# Building an antibody against a helical face of a DUF4180 protein

The surface at stake is mostly one helix. From Leu30 to Gln39, the target shows the antibody a mix of greasy patches (Leu30, Met33, Ala34), two tyrosines (Tyr37, Tyr38) and acids (Asp31, Asp35). Around it sit Tyr74, the positively charged Lys41 and Arg43, and the start of the chain, Met1 and Arg2. The target is a DUF4180 domain-containing protein from Spirochaetia.

The binder is an antibody Fv, a heavy and a light variable domain. Its heavy chain covers the tyrosines and lysine, while its light chain reaches the acids and the chain start. Every structure and binding effect here is a computed estimate, not a measurement, and would need experiments to confirm it.

Target sequence: MRFEIIERQGMSIARVKSHHVLIRDVDTALDLMADAYYQAKTRRLILDADAFDPRFFDLSTRLAGDILQKFVTYSVKLAIVGSFSQVTSKSLRDFIRESNQGTDIFFCNSDDEAVQRLAM

Starting binder: VH: EVQLLESGGGLVQPGGSLRLSCAASGFTLDDDDMSWVRQAPGKGLEWVSAIFDLFDKIYYADSVKGRFTISRDNSKNTLYLQMNSLRAEDTAVYYCAKIGGPDDYWGQGTLVTVSS VL: DIQMTQSPSSLSASVGDRVTITCRASQSISYRLNWYQQKPGKAPKLLIYAADNLESGVPSRFSGSGSGTDFTLTISSLQPEDFATYYCQQYSFFSPWTFGQGTKVEIK

In silico complex, binder last:
Amino acid sequence: MRFEIIERQGMSIARVKSHHVLIRDVDTALDLMADAYYQAKTRRLILDADAFDPRFFDLSTRLAGDILQKFVTYSVKLAIVGSFSQVTSKSLRDFIRESNQGTDIFFCNSDDEAVQRLAM
Amino acid sequence: EVQLLESGGGLVQPGGSLRLSCAASGFTLDDDDMSWVRQAPGKGLEWVSAIFDLFDKIYYADSVKGRFTISRDNSKNTLYLQMNSLRAEDTAVYYCAKIGGPDDYWGQGTLVTVSS
Amino acid sequence: DIQMTQSPSSLSASVGDRVTITCRASQSISYRLNWYQQKPGKAPKLLIYAADNLESGVPSRFSGSGSGTDFTLTISSLQPEDFATYYCQQYSFFSPWTFGQGTKVEIK
Repeated sequence: MRFEIIERQGMSIARVKSHHVLIRDVDTALDLMADAYYQAKTRRLILDADAFDPRFFDLSTRLAGDILQKFVTYSVKLAIVGSFSQVTSKSLRDFIRESNQGTDIFFCNSDDEAVQRLAM
Repeated sequence: EVQLLESGGGLVQPGGSLRLSCAASGFTLDDDDMSWVRQAPGKGLEWVSAIFDLFDKIYYADSVKGRFTISRDNSKNTLYLQMNSLRAEDTAVYYCAKIGGPDDYWGQGTLVTVSS
Repeated sequence: DIQMTQSPSSLSASVGDRVTITCRASQSISYRLNWYQQKPGKAPKLLIYAADNLESGVPSRFSGSGSGTDFTLTISSLQPEDFATYYCQQYSFFSPWTFGQGTKVEIK
């Protein structure tokens, strides 16, 4: 897997574009965090929403909570890029809003937004 | 400029002990992953031990587990390998290395000879 | 532990030849494979990281390919300075790292 390295304001950000699911569970998330760290020497990562197992966005599965807690635990900041302005589920919208008010996990509608949130 | 300088090798009897040191300059050890890799005369490379910064984990090869201890002293920016209960098969050049991704750095190695 | 098997163990080649070295992992390692070059009396030097990424300062005649269990290092046109021993190395973040046994590339 190749990371695109984005340099912004003295920070390196690793961007992965994928047409395939990269994160299916906690173990695959840990592998991806480690790959970004060793290839790009960064704890700042951008992924497409399509890189996650679809069950991630079904909050009843608890998959999002389990995975995102590991990003927080290991101080890896994450931006997820997708069409989040079009989400109709109230629980998912509330979760996204709450997450975006924090400093660690951002749900973004574009790569430019993702880079700006991670470089702050 | 990144530099790694190993020291502490020498001749030791089986069952003896040595402590290897690796002085780092040009970067801070506590911000990076560090390894010890060895090479017996005329043989290939063998990974020995590492400190992984991202997960705060230390790993050892099975061949040295329980006998070798990797550590670092951040105040001296120095990596150590404490080698106990040495055996003839531990005879090798020992390299200190910053590896596991792009832009690797290796020291020049220090020879450890375990001989009765 | 994940075992790495290189092929061939040694080869003889002439300047200008295309050289291919293969490495097989005993289980899938995705793309987590490095290639190193080592000359006698010297420390190893990284050539390729993450299966196919050329390290800075390494000549473009070196390339890597593969994923999963099967990986290849290619030298498109062998130069006099390329006569060395080459190692593959897998890196898992949760198990011991391992090297292949090495491939010695000799003149002629």

Residues are numbered sequentially along each chain, not by an antibody scheme. Each design below is built on the current lead and compared with it.

## Heavy chain: asparagine in place of Asp32, glutamine in place of Phe55

From what the model says, this pair likely diminishes binding, and by a large margin. The lead stays as it was. In it, Asp32 in CDR-H1 forms a salt bridge with the target's Lys41, and Phe55 in CDR-H2 packs against Leu30, Ala34 and Tyr74. With both changed, the model finds no reliable placement, so the new contacts can't be read. Polar glutamine is probably a poor match for Phe55's greasy pocket, but the pair doesn't show which change does the harm.

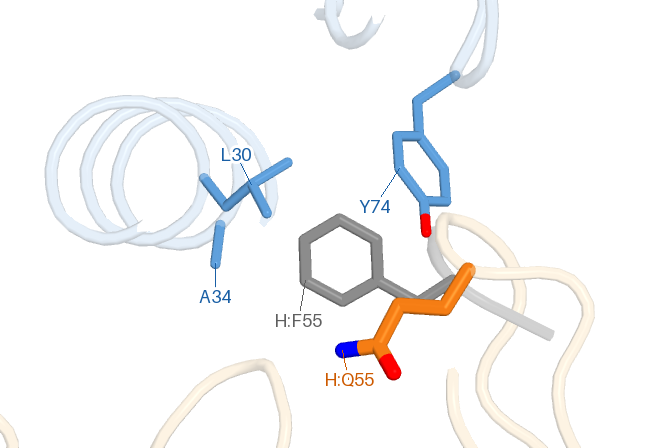
Glutamine in place of heavy Phe55, with target residues Leu30, Ala34 and Tyr74; old side chain gray, new one orange, target residues blue. Dashes in these pictures mark polar contacts in a single prediction; the text counts only contacts that most of the models share.

## Heavy chain: tyrosine in place of Gly100, glycine in place of Pro102

For the binder in complex with the target, this double change is predicted to reduce affinity. It is not kept. Both positions are in CDR-H3, where Gly100 only grazes the target's Tyr38 and Pro102 packs on Gln39. The new pose is too uncertain to interpret. Swapping proline for glycine does remove the side chain that met Gln39, while tyrosine adds bulk where there was none; either could plausibly hurt.

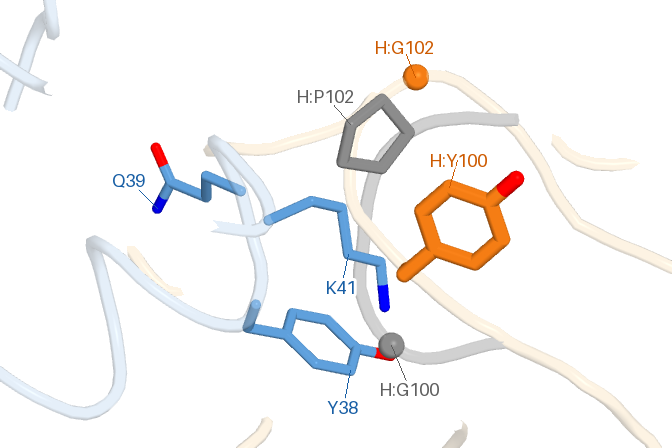
Tyrosine in place of heavy Gly100 and glycine in place of heavy Pro102, with target residues Tyr38, Gln39 and Lys41.

## Heavy chain: asparagine in place of Asp32, alanine in place of Asp33; light chain: aspartate in place of Ser30, serine in place of Ala50

Adding these four changes should make binding tighter, by the model's estimate, and all four carry forward into a new lead. In CDR-H1, Asn32 trades the salt bridge with Lys41 for a hydrogen bond, and Ala33 still packs on Tyr38 as Asp33 did. In CDR-L1, Ser30 had no steady contact, but Asp30 now pairs with the target's Arg24. Ser50, in CDR-L2, only brushes Met1 and Gln39, much like the alanine before it.

The new pairing of opposite charges at Arg24 is a plausible source of the gain, though four changes made together can't be ranked. Some contacts are also lost: light-chain Tyr31 and Arg32 no longer pack on Asp35.

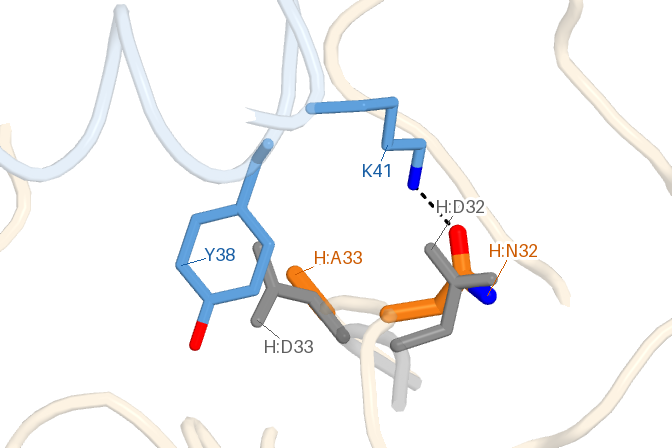
Alanine in place of heavy Asp33 and asparagine in place of heavy Asp32, with target residues Tyr38 and Lys41.

## Heavy chain: methionine in place of Phe55; light chain: proline in place of Arg32

Per the model, this pair probably impairs recognition of the target, and severely. The lead is unchanged. Phe55 again gives up its packing on Leu30, Ala34 and Tyr74. In CDR-L1, Arg32 had formed salt bridges with the target's Asp31 and Asp35, which uncharged proline cannot do. That lost charge is a likely contributor, but the pose is unreliable and methionine's share is unknown.

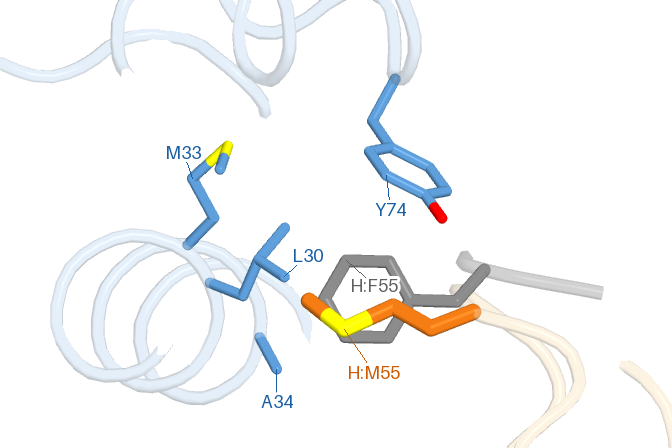
Methionine in place of heavy Phe55, with target residues Leu30, Met33, Ala34 and Tyr74.

## Heavy chain: leucine in place of Ile99

For this variant, we'd expect binding to be stronger than the current lead's, and Leu99 is kept. The contacts explain little. Position 99, in CDR-H3, has no steady contact with the target before or after the change. Elsewhere, heavy-chain Asp31 now packs on Tyr37, and light-chain Ser50 gains a hydrogen bond to Gln39. Any benefit is therefore probably indirect.

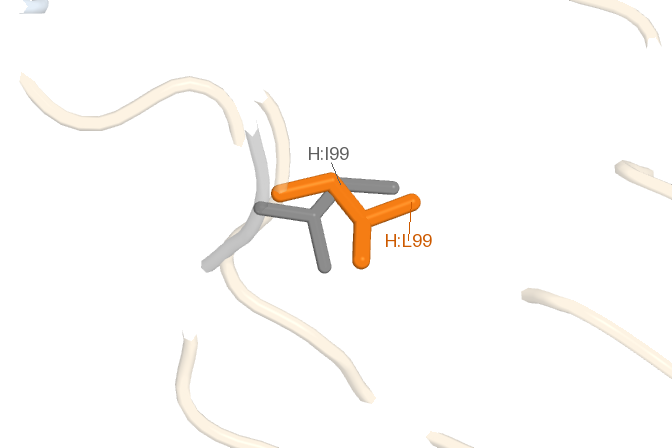
Leucine in place of heavy Ile99, with no target residue close enough to be drawn.

## Heavy chain: tyrosine in place of Asn32; light chain: phenylalanine in place of Asp30, phenylalanine in place of Tyr91, proline in place of Phe94

The predicted outcome of these four changes for engagement of the target is a large loss, and none is adopted. In the lead, heavy-chain Asn32 hydrogen-bonds to Lys41, and light-chain Asp30 forms its salt bridge with Arg24. In CDR-L3, Tyr91 hydrogen-bonds to Gln39 and Phe94 packs on Asp27 and Asp31. The model gives no dependable view of the replacements. Phenylalanine can't carry the charge that paired with Arg24, which may be part of the problem, but the four effects can't be separated.

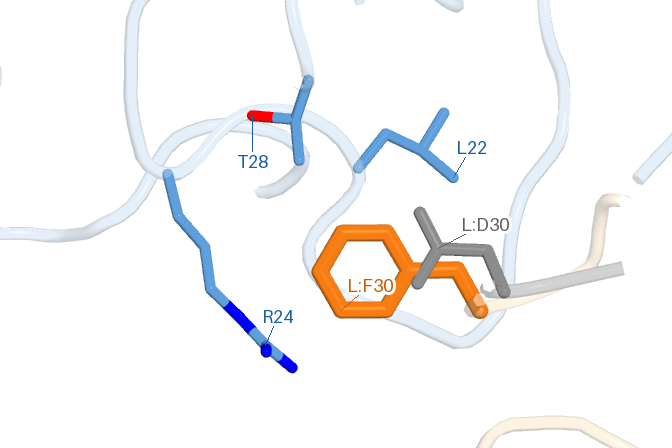
Phenylalanine in place of light Asp30, with target residues Leu22, Arg24 and Thr28.

## Light chain: tyrosine in place of Asn53

From what the model says, this change likely enhances binding, so Tyr53 joins the lead. In CDR-L2, Asn53 had hydrogen-bonded to Arg2 and to the backbone of Met1, and packed on Arg2. Tyr53 gives up those hydrogen bonds and packs on both residues instead. Its larger aromatic surface may compensate. Nearby, Tyr49 gains a hydrogen bond to the backbone of Met1, and the backbone of Ser50 gains one to Arg2.

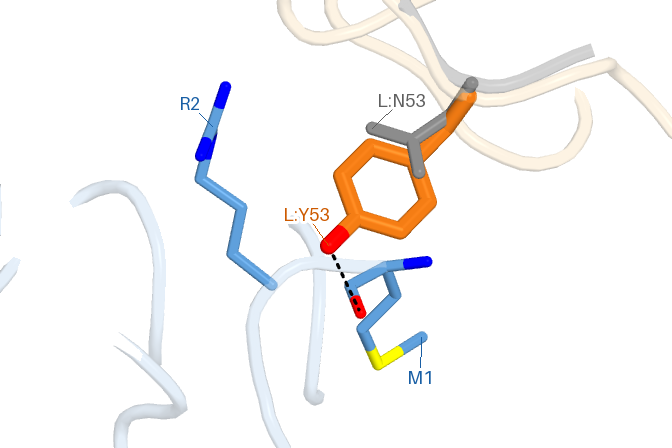
Tyrosine in place of light Asn53, with target residues Met1 and Arg2.

## Heavy chain: valine in place of Leu54; light chain: tryptophan in place of Ala51

For the binder in complex with the target, this pair is predicted to reduce affinity, and the lead stands. Leu54, in CDR-H2, packs on Met33, Ala34, Tyr37 and Tyr38, and its backbone hydrogen-bonds to Tyr38. The shorter valine keeps only the packing on the two tyrosines, a plausible cause of the loss. Position 51, in CDR-L2, has no steady target contact either way, yet tryptophan's bulk could still matter.

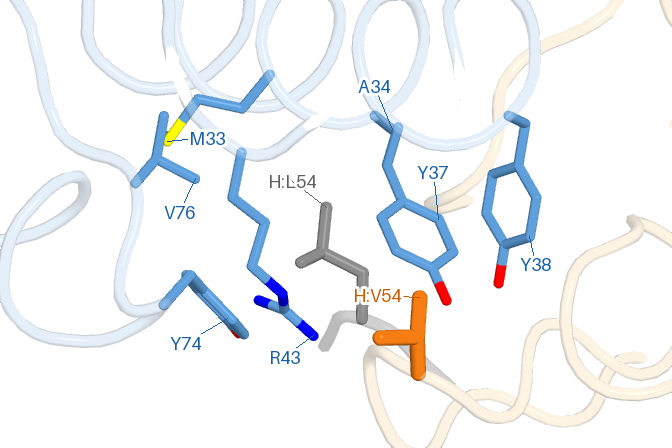
Valine in place of heavy Leu54, with target residues Met33, Ala34, Tyr37, Tyr38, Arg43, Tyr74 and Val76.

## Light chain: asparagine in place of Tyr53, leucine in place of Phe94

Adding this pair should make binding tighter, the model suggests, and both changes are carried forward. Asn53 returns to its hydrogen bonds with Arg2 and the backbone of Met1. In CDR-L3, Leu94 still packs on Asp27 and Asp31 and adds Leu30, a sensible partner for a greasy side chain.

An earlier comparison helps here. Tyr53 was predicted to beat Asn53 when Phe94 was present, and this design is predicted to beat that one. It differs from the earlier Asn53 lead only by Leu94, so leucine looks favorable alongside Asn53.

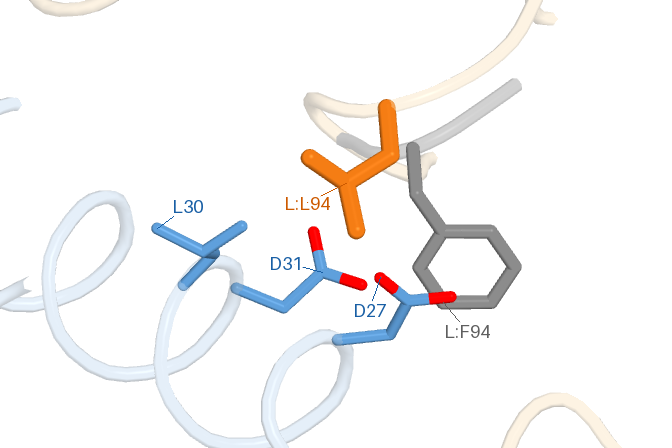
Leucine in place of light Phe94, with target residues Asp27, Leu30 and Asp31.

## Heavy chain: isoleucine in place of Leu54

Per the model, this change probably leaves recognition of the target intact. With no clear advantage, Leu54 remains in the lead. Isoleucine keeps the packing on Ala34, Tyr37 and Tyr38 and adds Met33, while heavy-chain Asp53 loses its hydrogen bond and packing at Tyr37. The two side chains are similar in size and greasiness, which fits the near tie.

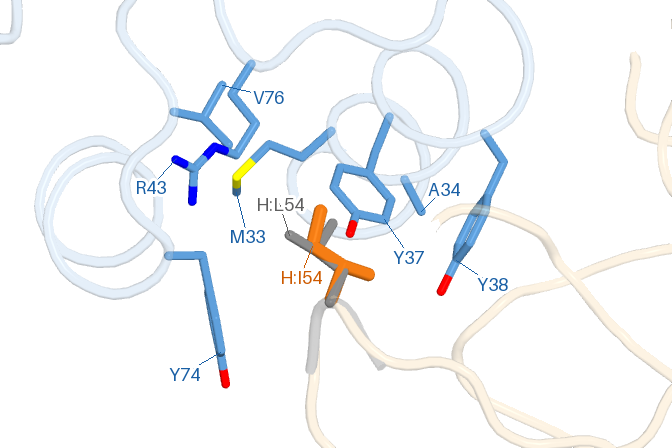
Isoleucine in place of heavy Leu54, with target residues Met33, Ala34, Tyr37, Tyr38, Arg43, Tyr74 and Val76.

## Light chain: glutamine in place of Tyr31

For this variant, we'd expect binding to be far weaker than the current lead's, so Tyr31 stays. In CDR-L1, Tyr31 packs on Met1 and Asp35 and hydrogen-bonds to Asp35. Gln31 keeps none of that, making only a hydrogen bond to the backbone of Met1. Losing the aromatic ring's broad contact probably costs the most. The neighboring Arg32 also loses its salt bridge with Asp31.

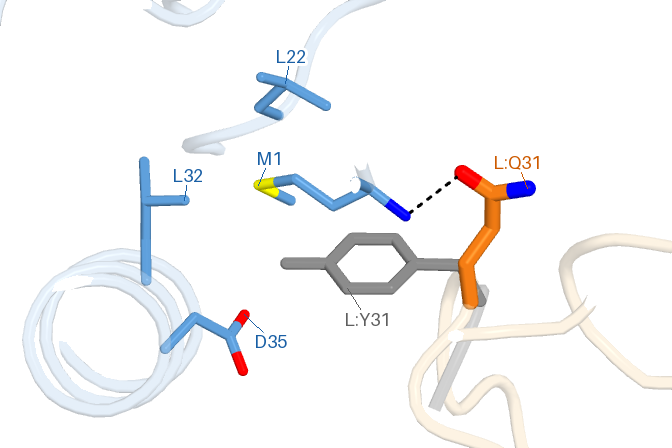
Glutamine in place of light Tyr31, with target residues Met1, Leu22, Leu32 and Asp35.

## Heavy chain: methionine in place of Pro102

The predicted outcome of this change for engagement of the target is a loss, and Pro102 is retained. Methionine still packs on Gln39, so the direct contact doesn't explain the result. The losses are in the light chain: Ser50 drops its hydrogen bond to Gln39, Asp52 its salt bridge with Arg2, and Asn53 its packing on Arg2. Methionine's longer, more flexible side chain may fit less well here.

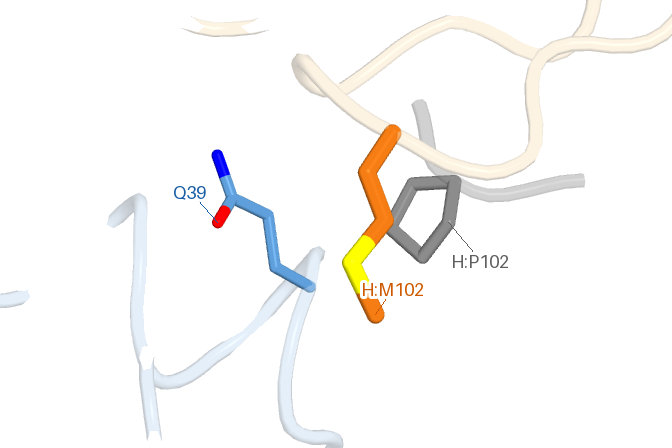
Methionine in place of heavy Pro102, with target residue Gln39.

## Heavy chain: serine in place of Phe52

From what the model says, this change likely diminishes binding, and by a large margin; Phe52 is kept. That may surprise, because Phe52, in CDR-H2, only grazes Tyr38, whereas Ser52 hydrogen-bonds to it. One new hydrogen bond evidently doesn't make up for a large aromatic side chain, which may help to support the loop.

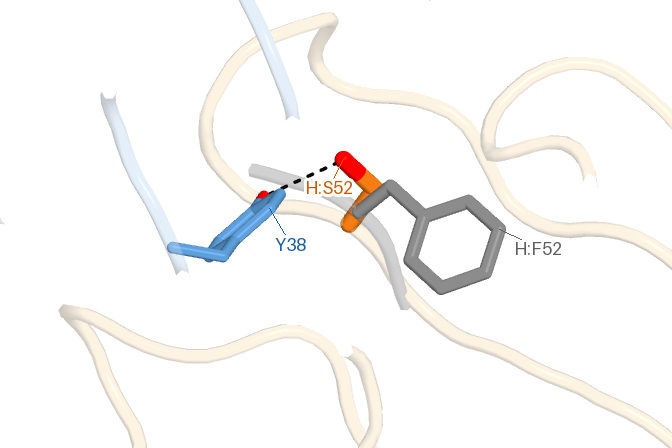
Serine in place of heavy Phe52, with target residue Tyr38.

## Heavy chain: glutamate in place of Asp30, methionine in place of Asp53, phenylalanine in place of Leu54; light chain: histidine in place of Asn53

For the binder in complex with the target, this set is predicted to reduce affinity greatly, and the lead is unchanged. Heavy-chain Asp53 had hydrogen-bonded to Tyr37 and Tyr38, and methionine's side chain can't replace those bonds. That is a reasonable suspect, but no reliable pose emerges and the four changes can't be separated.

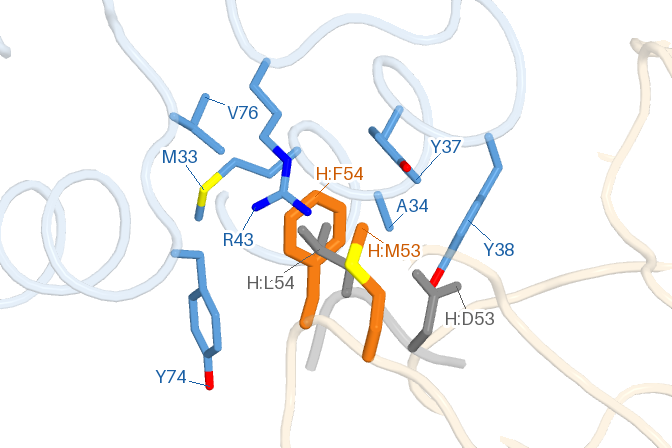
Phenylalanine in place of heavy Leu54 and methionine in place of heavy Asp53, with target residues Met33, Ala34, Tyr37, Tyr38, Arg43, Tyr74 and Val76.

## The overall best

The best design is the one that brought in Leu94 and restored Asn53. It is predicted to bind far better than the starting binder, from which it differs by Asn32, Ala33 and Leu99 in the heavy chain and Asp30, Ser50 and Leu94 in the light chain.

Final binder: VH: EVQLLESGGGLVQPGGSLRLSCAASGFTLDDNAMSWVRQAPGKGLEWVSAIFDLFDKIYYADSVKGRFTISRDNSKNTLYLQMNSLRAEDTAVYYCAKLGGPDDYWGQGTLVTVSS VL: DIQMTQSPSSLSASVGDRVTITCRASQSIDYRLNWYQQKPGKAPKLLIYSADNLESGVPSRFSGSGSGTDFTLTISSLQPEDFATYYCQQYSFLSPWTFGQGTKVEIK

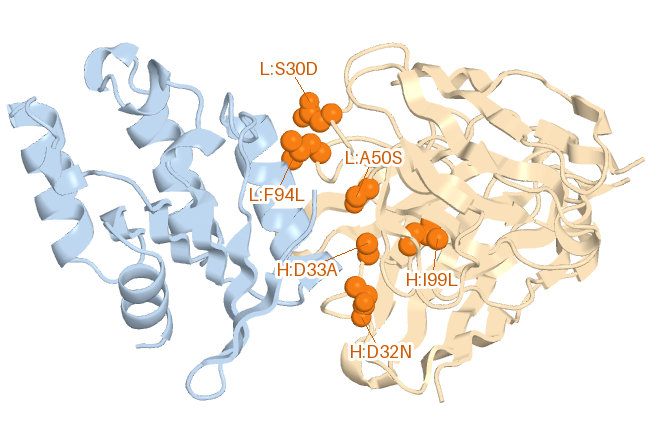
The whole final complex, target pale blue and binder pale orange, with the side chains that differ from the start as orange spheres.

## What this target wants from a binder

On the heavy chain, the predictions favor a medium-sized greasy side chain at position 54, where leucine and isoleucine are nearly equal. Valine and phenylalanine appeared only in weaker combinations. Phe52 looks important despite its light contact. Phe55 is worth keeping for Leu30, Ala34 and Tyr74, although both of its replacements were tested alongside other changes. Pro102 is favored over methionine, and probably over glycine. Asp53 and Asn32 supply polar contacts to the tyrosines and Lys41.

On the light chain, Tyr31 is the clearest anchor, and glutamine is a poor substitute. Charge should complement the target: Asp30 faces Arg24, and Arg32 faces Asp31 and Asp35. Position 53 accepts asparagine or tyrosine beside Met1 and Arg2, and leucine suits position 94.

The main things to avoid are stripping away aromatic side chains and giving up matched charges. A new hydrogen bond, the predictions suggest, does not necessarily repay either loss.